# Substitutions in a minibinder against an actinomycete helix-turn-helix protein

The target is a helix-turn-helix domain-containing protein from Actinomycetes, possibly a single domain of it.

Target sequence: MLPVLIRDSHRPLEDPDLKVAVADAMADSNTTAGGQRAASALAAWVAQYTGPPQTMALTANRMEDVVASDRSILRVDQLARRLDLSIRSLQRLSERYIGLPPLAVIRRYRLQEAAQRLREDPSVTVAQVAAELDYADHAHLTADFRRVLGLSPSRYRQQTISDRQALSDR

Starting minibinder: MDEKVRKFIKEFAAHYLPILKKLKEEGKTEELEEVKKQLEEFIKVFKKKGFSPGIRISLIKILI

The two are predicted to dock like this:
């Protein structure tokens, strides 16, 4: 399965060493032990081309991990406090290493939660979800949802209902 | 030398993201979860070396 998926890539791999590393990682990925060996092979390959990681790069990765795992982080000041950083330092860190402002990172992860709420709870309104995620109103959540996902929350819900009905009819 | 790894991360994402999208569209939930698990292990590798691959943020669009 996975070696075939490597061959079906939309974008061909140009670096021969890179193709070997990907193939090794994919060949072992079907089991927990195989997955660990693939990750170790990739780690060894990465280590050949890098020195010690920069402390601030690791801090940016911790920032992303905190936002991804802690759904209570809704505001930049909360995130800065959690990381023991000033807001200005956090903004600089996020822009440099992630390429997005910290609020944008928070909002992208919360949009994943918003979509899950819309799928799982037919009775929740878009306005209720916006309030839960500290958006000013329905329109602000809708704007972000469109920007990131390409459709409104209401259309997303309609599409999800249609997809669920199609799966039921199989 | 960081550039070689950054190029690999971009090509790696270009390879995996269409696969995950196809699996989701086809309703292959178990295969999707298997590929997601392995992808998360690889993301951990990149992050330990100080790279922020952005793959997880890009996945939000596909998995929603």

All structures were computed, and every effect on binding was inferred from those models, not measured.

## Candidate 1: I19L, P53D, K61L

In the starting design, the first template, Ile19 and Pro53 had no consistent target contact, while Lys61 grazed target Val148 and Leu149. These substitutions were predicted to diminish binding. The binder moved, and Asp53 and Leu61 made only faint contacts. Target Asn61 exchanged its hydrogen bond to the binder's Phe51 backbone for one to Ser52. No single cause stood out.

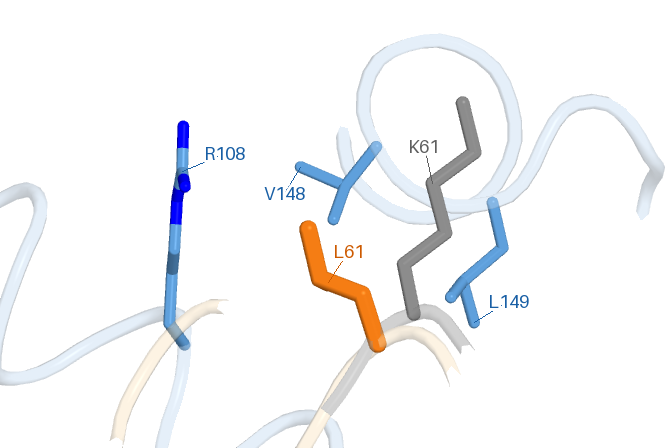
K61L beside target Arg108, Val148 and Leu149, with the old side chain gray, the new one orange and target residues blue. These views use one predicted model apiece and draw its polar contacts as dashes; some don't hold up in repeat predictions, and the text doesn't count them.

## Candidate 2: K48E, I60M, K61L

The binder's Ile60 rested against target Arg108, Tyr109 and Gln112, whereas Lys48 and Lys61 only brushed the target. Predicted binding diminished sharply, and the binder could not be placed reliably. Exchanging a branched isoleucine for flexible methionine may have contributed, as may losing both positive charges.

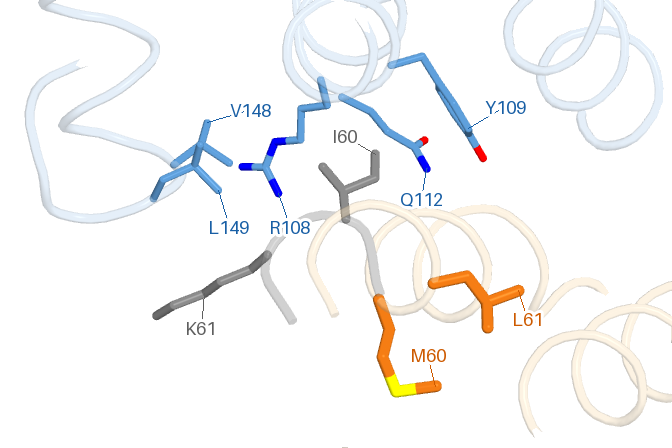
I60M and K61L overlaid on the template's pose, near target Arg108, Tyr109, Gln112, Val148 and Leu149.

## Candidate 3: Y16Q, I60M

Here the substitution at Ile60 was paired with one at the binder's Tyr16, which lay against target Met26. The pair was predicted to diminish binding. Met60 kept the isoleucine's partners, but Gln16 left Met26, and as the binder shifted, its Lys4 lost target Trp45 and Tyr49. A polar amide probably covered methionine less well than a ring did.

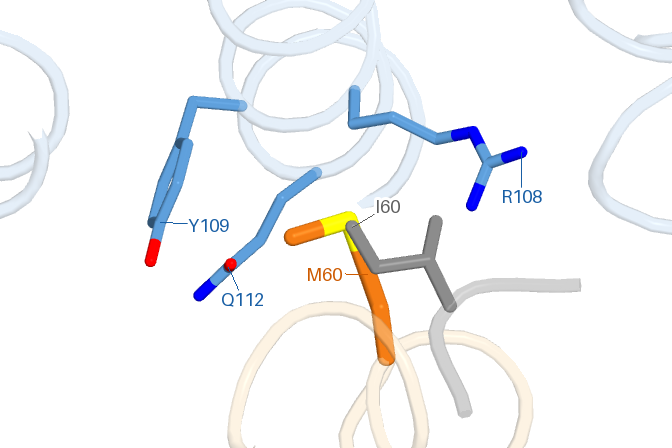
I60M with target Arg108, Tyr109 and Gln112.

## Candidate 4: V5L, F51V

The binder's Val5 touched target Trp45 and Thr50. Its Phe51 also met Thr50 and made a backbone hydrogen bond to target Asn61. The models predicted greatly diminished binding and gave no dependable arrangement. Enlarging one side chain while shrinking the other may have spoiled the fit around Thr50.

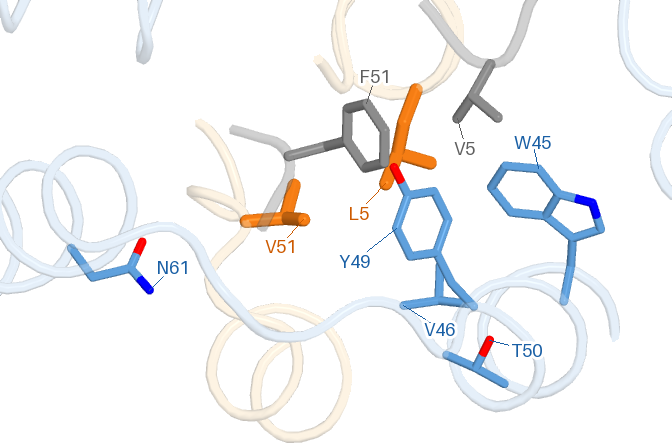
V5L and F51V near target Trp45, Thr50 and Asn61.

## Candidate 5: M1V, F46I, K49F

These binder positions faced one target helix: Met1 met Tyr49, Phe46 met Leu42 and Val46, and Lys49 met Val46 and Ala47. Binding was predicted to diminish steeply, with the docking left uncertain. Losing the Phe46 ring from a hydrophobic patch was one plausible cause, though it was not isolated.

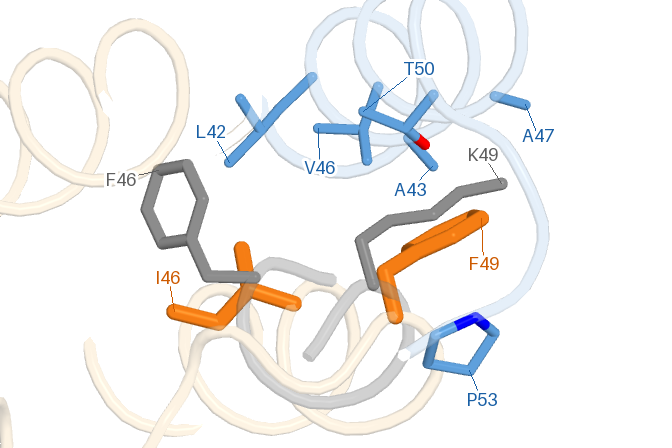
K49F and F46I near target Leu42, Val46 and Ala47.

## Candidate 6: A14P, V35R

The binder's Ala14 skimmed target Ser9 and Arg11, and Val35 had no regular partner. This candidate was predicted to diminish binding severely and yielded no credible complex. Proline lacks the amide hydrogen that a helix needs, so distortion of the binder's first helix seemed likelier than a lost contact.

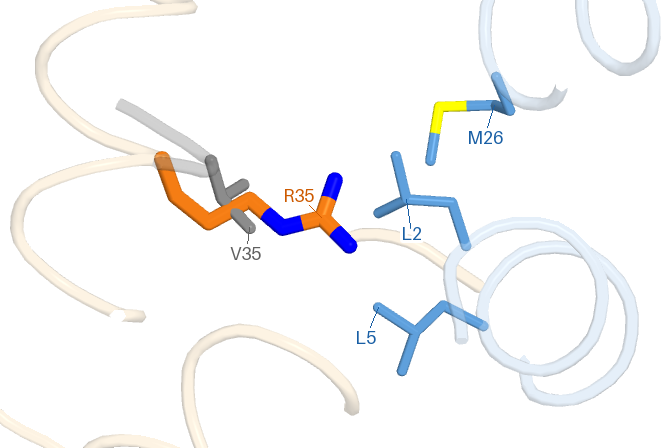
V35R overlaid on the template's pose, near target Leu2, Leu5 and Met26.

## Candidate 7: E26R, F42A, I64L

The binder's Glu26 hardly reached target Arg170, but Phe42 covered target Ala38, Ala39 and Leu42, and Ile64 sat among target Gln112, Ala115, Leu149 and Tyr156. Predicted binding was heavily diminished, and no placement was trustworthy. The likeliest explanation was the gap left by cutting Phe42 to a methyl group.

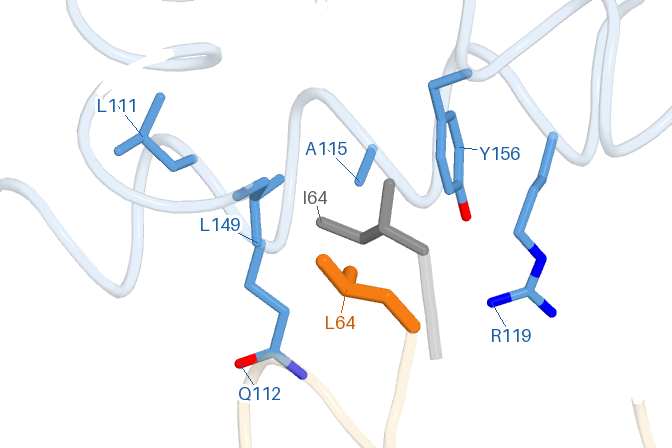
I64L among target Leu111, Gln112, Ala115, Leu149 and Tyr156.

## Candidate 8: K4F, F8M, G50Q

The binder's Lys4 lay along target Trp45 and hydrogen-bonded to Tyr49, while Phe8 contacted target Leu18, Leu42 and Trp45. Gly50, in a binder loop, made only glancing contacts. Together the substitutions were predicted to diminish binding drastically, leaving the pose unresolved. They may have disrupted both the cluster around Trp45 and a turn that relied on glycine's flexibility.

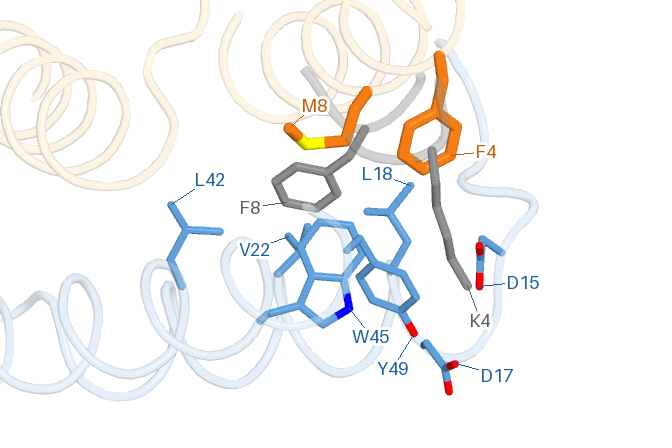
K4F and F8M overlaid on the template's pose, near target Leu18, Leu42, Trp45 and Tyr49.

## Candidate 9: K4E, H15K, K49L

Besides Lys4 and Lys49, with their partners along target Trp45 to Tyr49, this candidate changed the binder's His15, which touched target Ile6. Diminished binding was predicted. Leu49 added target Ala43, but Glu4 and Lys15 scarcely reached the target, and the repositioned binder lost Phe8's contacts with target Leu18 and Trp45. Reversing the charge at position 4 may have loosened the first helix.

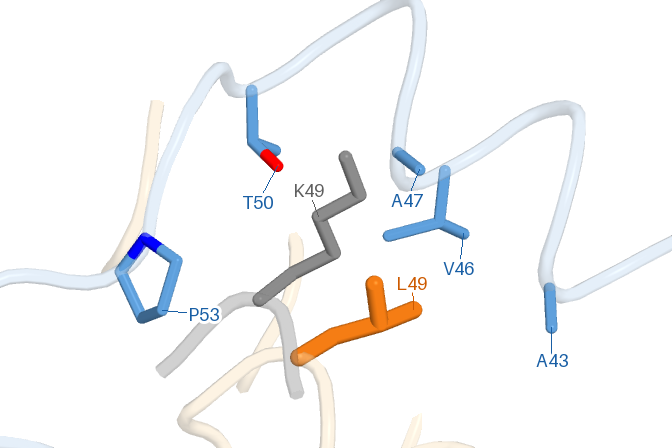
K49L beside target Ala43, Val46 and Ala47.

## Candidate 10: F46V, S52F, R56W

The binder's Phe46 met target Leu42 and Val46, Ser52 lightly touched the region around target Asn61, and Arg56 formed a salt bridge with target Asp65. The prediction was for much diminished binding, without a convincing complex. A smaller hydrophobic residue, a bulkier loop and the removal of a charge pair could each have been responsible.

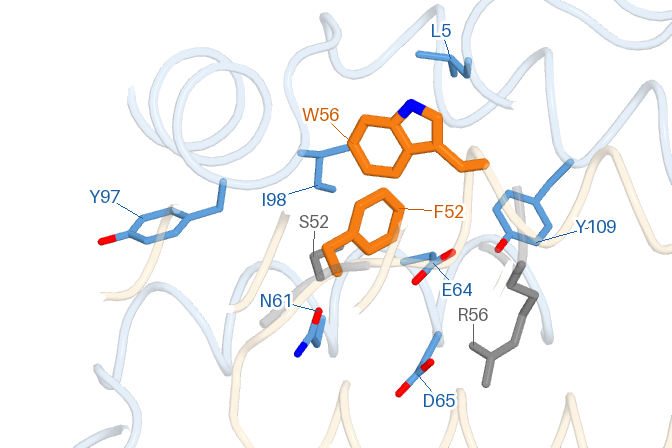
S52F and R56W near target Asn61, Glu64, Asp65 and Tyr109.

## Candidate 11: E11A, E26L, Q38D

The binder's Glu11 touched target Leu13 and sat near the like-charged Glu14, Glu26 was peripheral, and Gln38 hydrogen-bonded to the backbone of target Gly35. These substitutions were predicted to diminish binding strongly, and the binder found no reliable position. Aspartate, shorter than glutamine and normally unable to donate a hydrogen bond, probably could not replace that link.

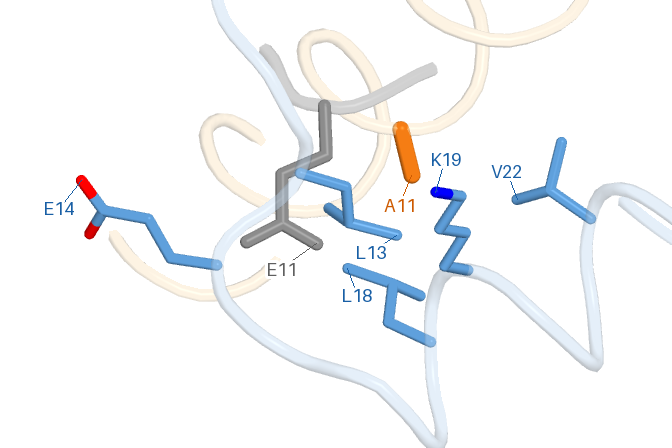
E11A near target Leu13, Glu14 and Lys19.

## Candidate 12: E31R, K61L

The binder's Glu31 had no lasting partner, and Lys61 just reached target Val148 and Leu149. The modelled effect was to diminish binding. Arg31 hydrogen-bonded to target Ser29 and Asn30, but Leu61 lost touch with the target, the binder moved, and its Lys47 lost a salt bridge to target Glu64. The new bonds apparently did not offset that rearrangement.

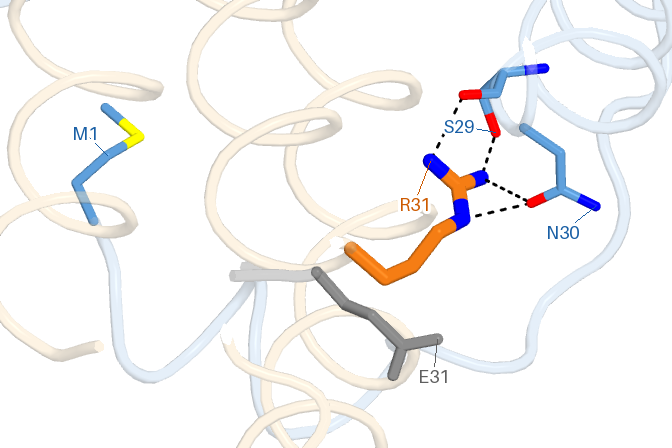
E31R with target Ser29 and Asn30.

## Candidate 13: A14V, F51A, I57L

The binder's Ala14 was marginal to the interface, whereas Phe51 touched target Thr50 and Asn61, and Ile57 leaned on target Tyr109. Predicted binding diminished greatly, and the complex was poorly defined. As in candidate 4, Phe51 had been made smaller, suggesting that its ring supported the loop, although other substitutions accompanied it both times.

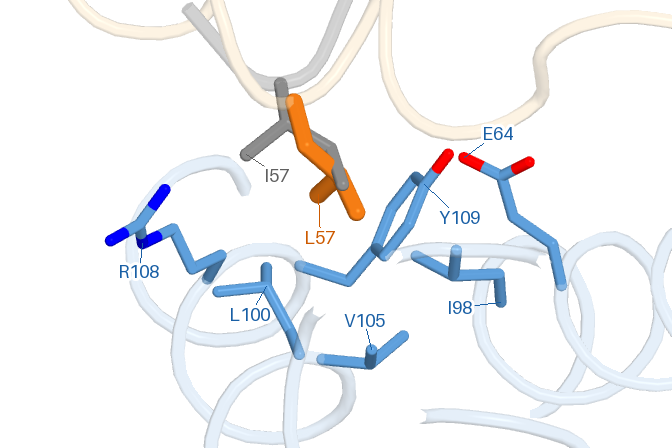
I57L near target Leu100, Val105, Arg108 and Tyr109.

## Candidate 14: E34K, K47R, S52N

The binder's Glu34 had no stable contact and Ser52 only slight ones. Lys47 bonded through its backbone to target Asn61 and formed salt bridges with target Glu64 and Asp65. This set was predicted to boost binding and became the template.

Arg47 kept those interactions and added a hydrogen bond to the Asn61 backbone. Asn52 hydrogen-bonded to target Asn61 and Glu64 and touched Ile98, while Lys34 remained unpartnered. The richer polar network probably explained the gain, since an amide reaches farther than a serine hydroxyl and can both donate and accept.

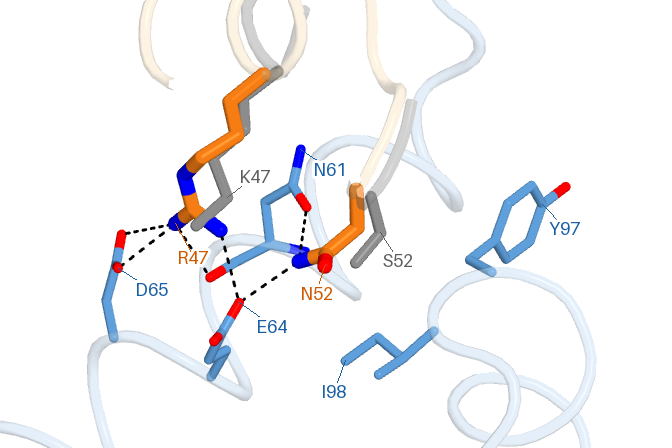
K47R and S52N with target Asn61, Glu64, Asp65 and Ile98.

## Candidate 15: Y16F, V45I, R56D

In the new template, Tyr16 grazed target Met26, Val45 contacted target Ala39, Leu42 and Ala43, and Arg56 paired with target Asp65. The substitutions were predicted to diminish binding substantially. Phe16 settled against Met26 and Ile45 kept the valine's partners, but Asp56 paired with target Arg108 instead, and the binder shifted. Replacing Asp65's partner with a like charge was the most plausible cause.

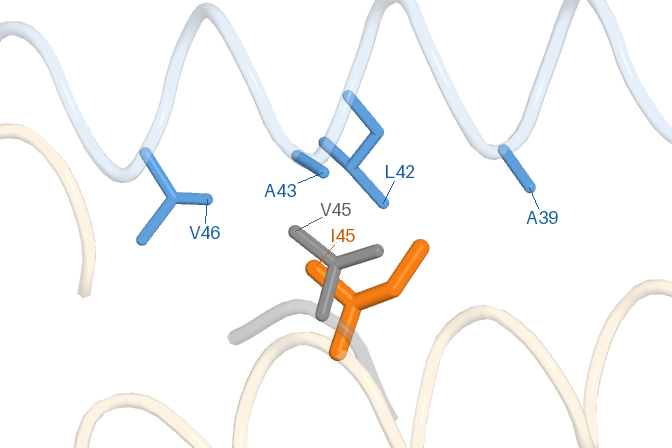
V45I against target Ala39, Leu42 and Ala43.

## Candidate 16: F42M, G50M, I60M

The binder's Phe42 now spanned target Met26, Ala38, Ala39 and Leu42. Gly50 still skirted the target, and Ile60 lay on target Arg108, Tyr109 and Gln112. Putting methionine at all three was predicted to diminish binding markedly, with no secure docking. As with alanine earlier, position 42 may have needed its broad, rigid ring, though the other substitutions could share the blame.

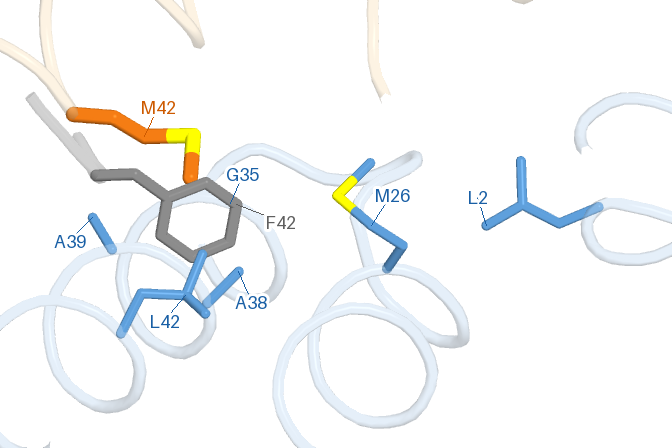
F42M near target Met26, Ala38, Ala39 and Leu42.

## Candidate 17: I19L, P53D

Neither Ile19 nor Pro53 of the binder engaged the target consistently. Substituting both was predicted to boost binding, and they were carried forward in the template.

Leu19 stayed out of contact, but Asp53 formed a backbone-to-backbone hydrogen bond with target Tyr97. Removing proline frees an amide hydrogen and relaxes the loop, which may have mattered more than the added charge. The same pair had appeared in candidate 1, so its benefit seemed to depend on keeping Lys61, on the substitutions from candidate 14, or on both.

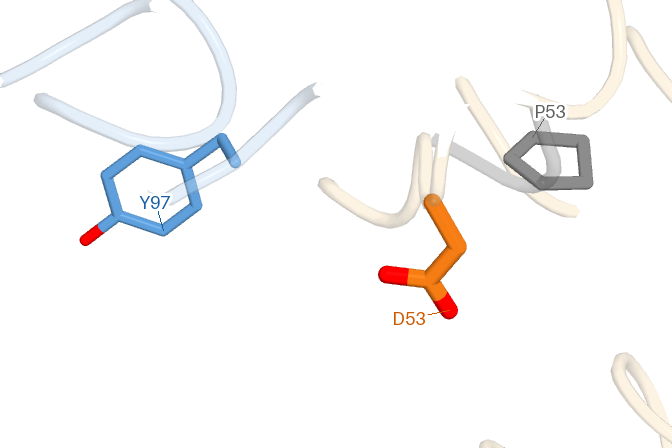
P53D with target Tyr97, the earlier binder overlaid on the new pose.

## Candidate 18: H15K, R47L, K49W

By now the binder's His15 had no regular contact. Arg47 engaged target Asn61, Glu64 and Asp65, and Lys49 lay against target Val46 and Ala47. A boost in binding was predicted, making this the next template.

Trp49 kept the lysine's partners and extended to target Thr50, while Lys15 remained free. Leu47 gave up the salt bridges but still touched Asn61 and held the backbone bond to it. The indole's broad cover of a largely nonpolar surface may have driven the gain. However, phenylalanine and leucine at position 49 had appeared in candidates that fared worse, so hydrophobicity there was no guarantee.

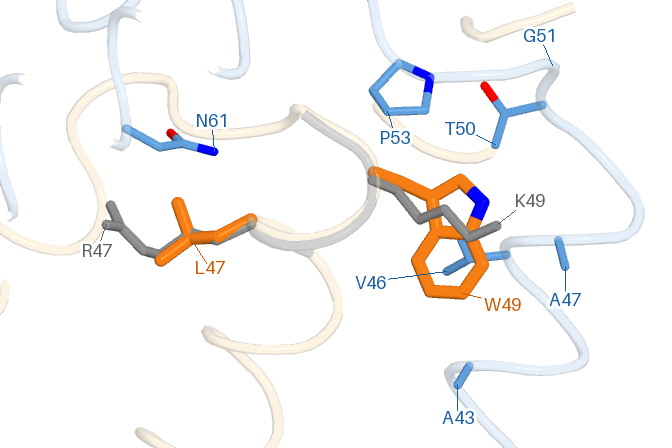
K49W and R47L with target Val46, Ala47, Thr50 and Asn61.

## Candidate 19: V5I, Q38T, L47R

The binder's Val5 touched target Trp45 and Val46, and Leu47 met target Asn61. Gln38 contacted target Ala25, Met26 and Gly35, hydrogen-bonding to the glycine's backbone. The combination was predicted to diminish binding. Ile5 added target Tyr49 and Thr50, and Arg47 regained its salt bridges, but Thr38 retained only Met26. As with aspartate, a shorter residue at position 38 probably could not do glutamine's job.

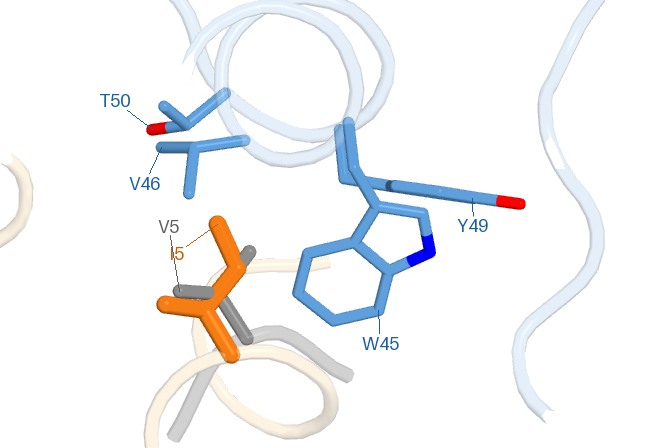
V5I with target Trp45, Val46, Tyr49 and Thr50.

## The final design

Candidate 18 was the best overall, with a confidently modelled interface and a large predicted boost in binding over the start. It carried H15K, I19L, E34K, K47L, K49W, P53D and S52N.

Final sequence: MDEKVRKFIKEFAAKYLPLLKKLKEEGKTEELEKVKKQLEEFIKVFLKWGFNDGIRISLIKILI

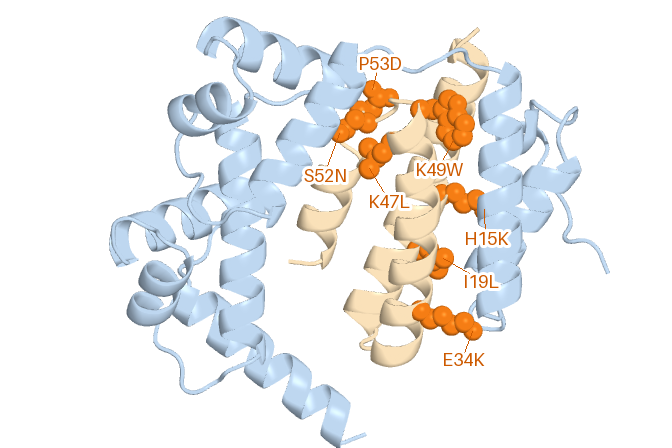
The final complex, with the target pale blue, the binder pale orange and side chains that differ from the start as orange spheres.

## What the predictions favor for this target

Because substitutions always came in groups, preferences at single positions remain inferences. The models favored broad hydrophobic cover of the target helix running from Gly35 to Tyr49 and of nearby Leu18, Val22 and Met26. The binder supplied this with rings at Phe8, Tyr16, Phe42, Phe46, Trp49 and Phe51, and valines at 5 and 45. At the other end, its branched Ile57, Ile60 and Ile64 covered the target surface around Tyr109, Gln112 and Leu149.

Polar groups were favored where they had specific partners: binder Lys4 with target Asp15 and Tyr49, Gln38 with the target's Gly35 backbone, Asn52 with target Asn61 and Glu64, and Arg56 with target Asp65. The binder's backbone mattered too, bonding from position 47 to target Asn61 and from positions 53 and 54 to target Tyr97 and Ile98. Salt bridges from position 47 appeared dispensable.

The predictions argued against shrinking the phenylalanines, shortening Gln38, making positions 4 or 56 acidic, or putting proline inside a helix. Every candidate that replaced Gly50, Ile60 or Lys61 also fared worse. New contacts alone were a poor guide, since several candidates gained some while losing established ones and were predicted to bind less well.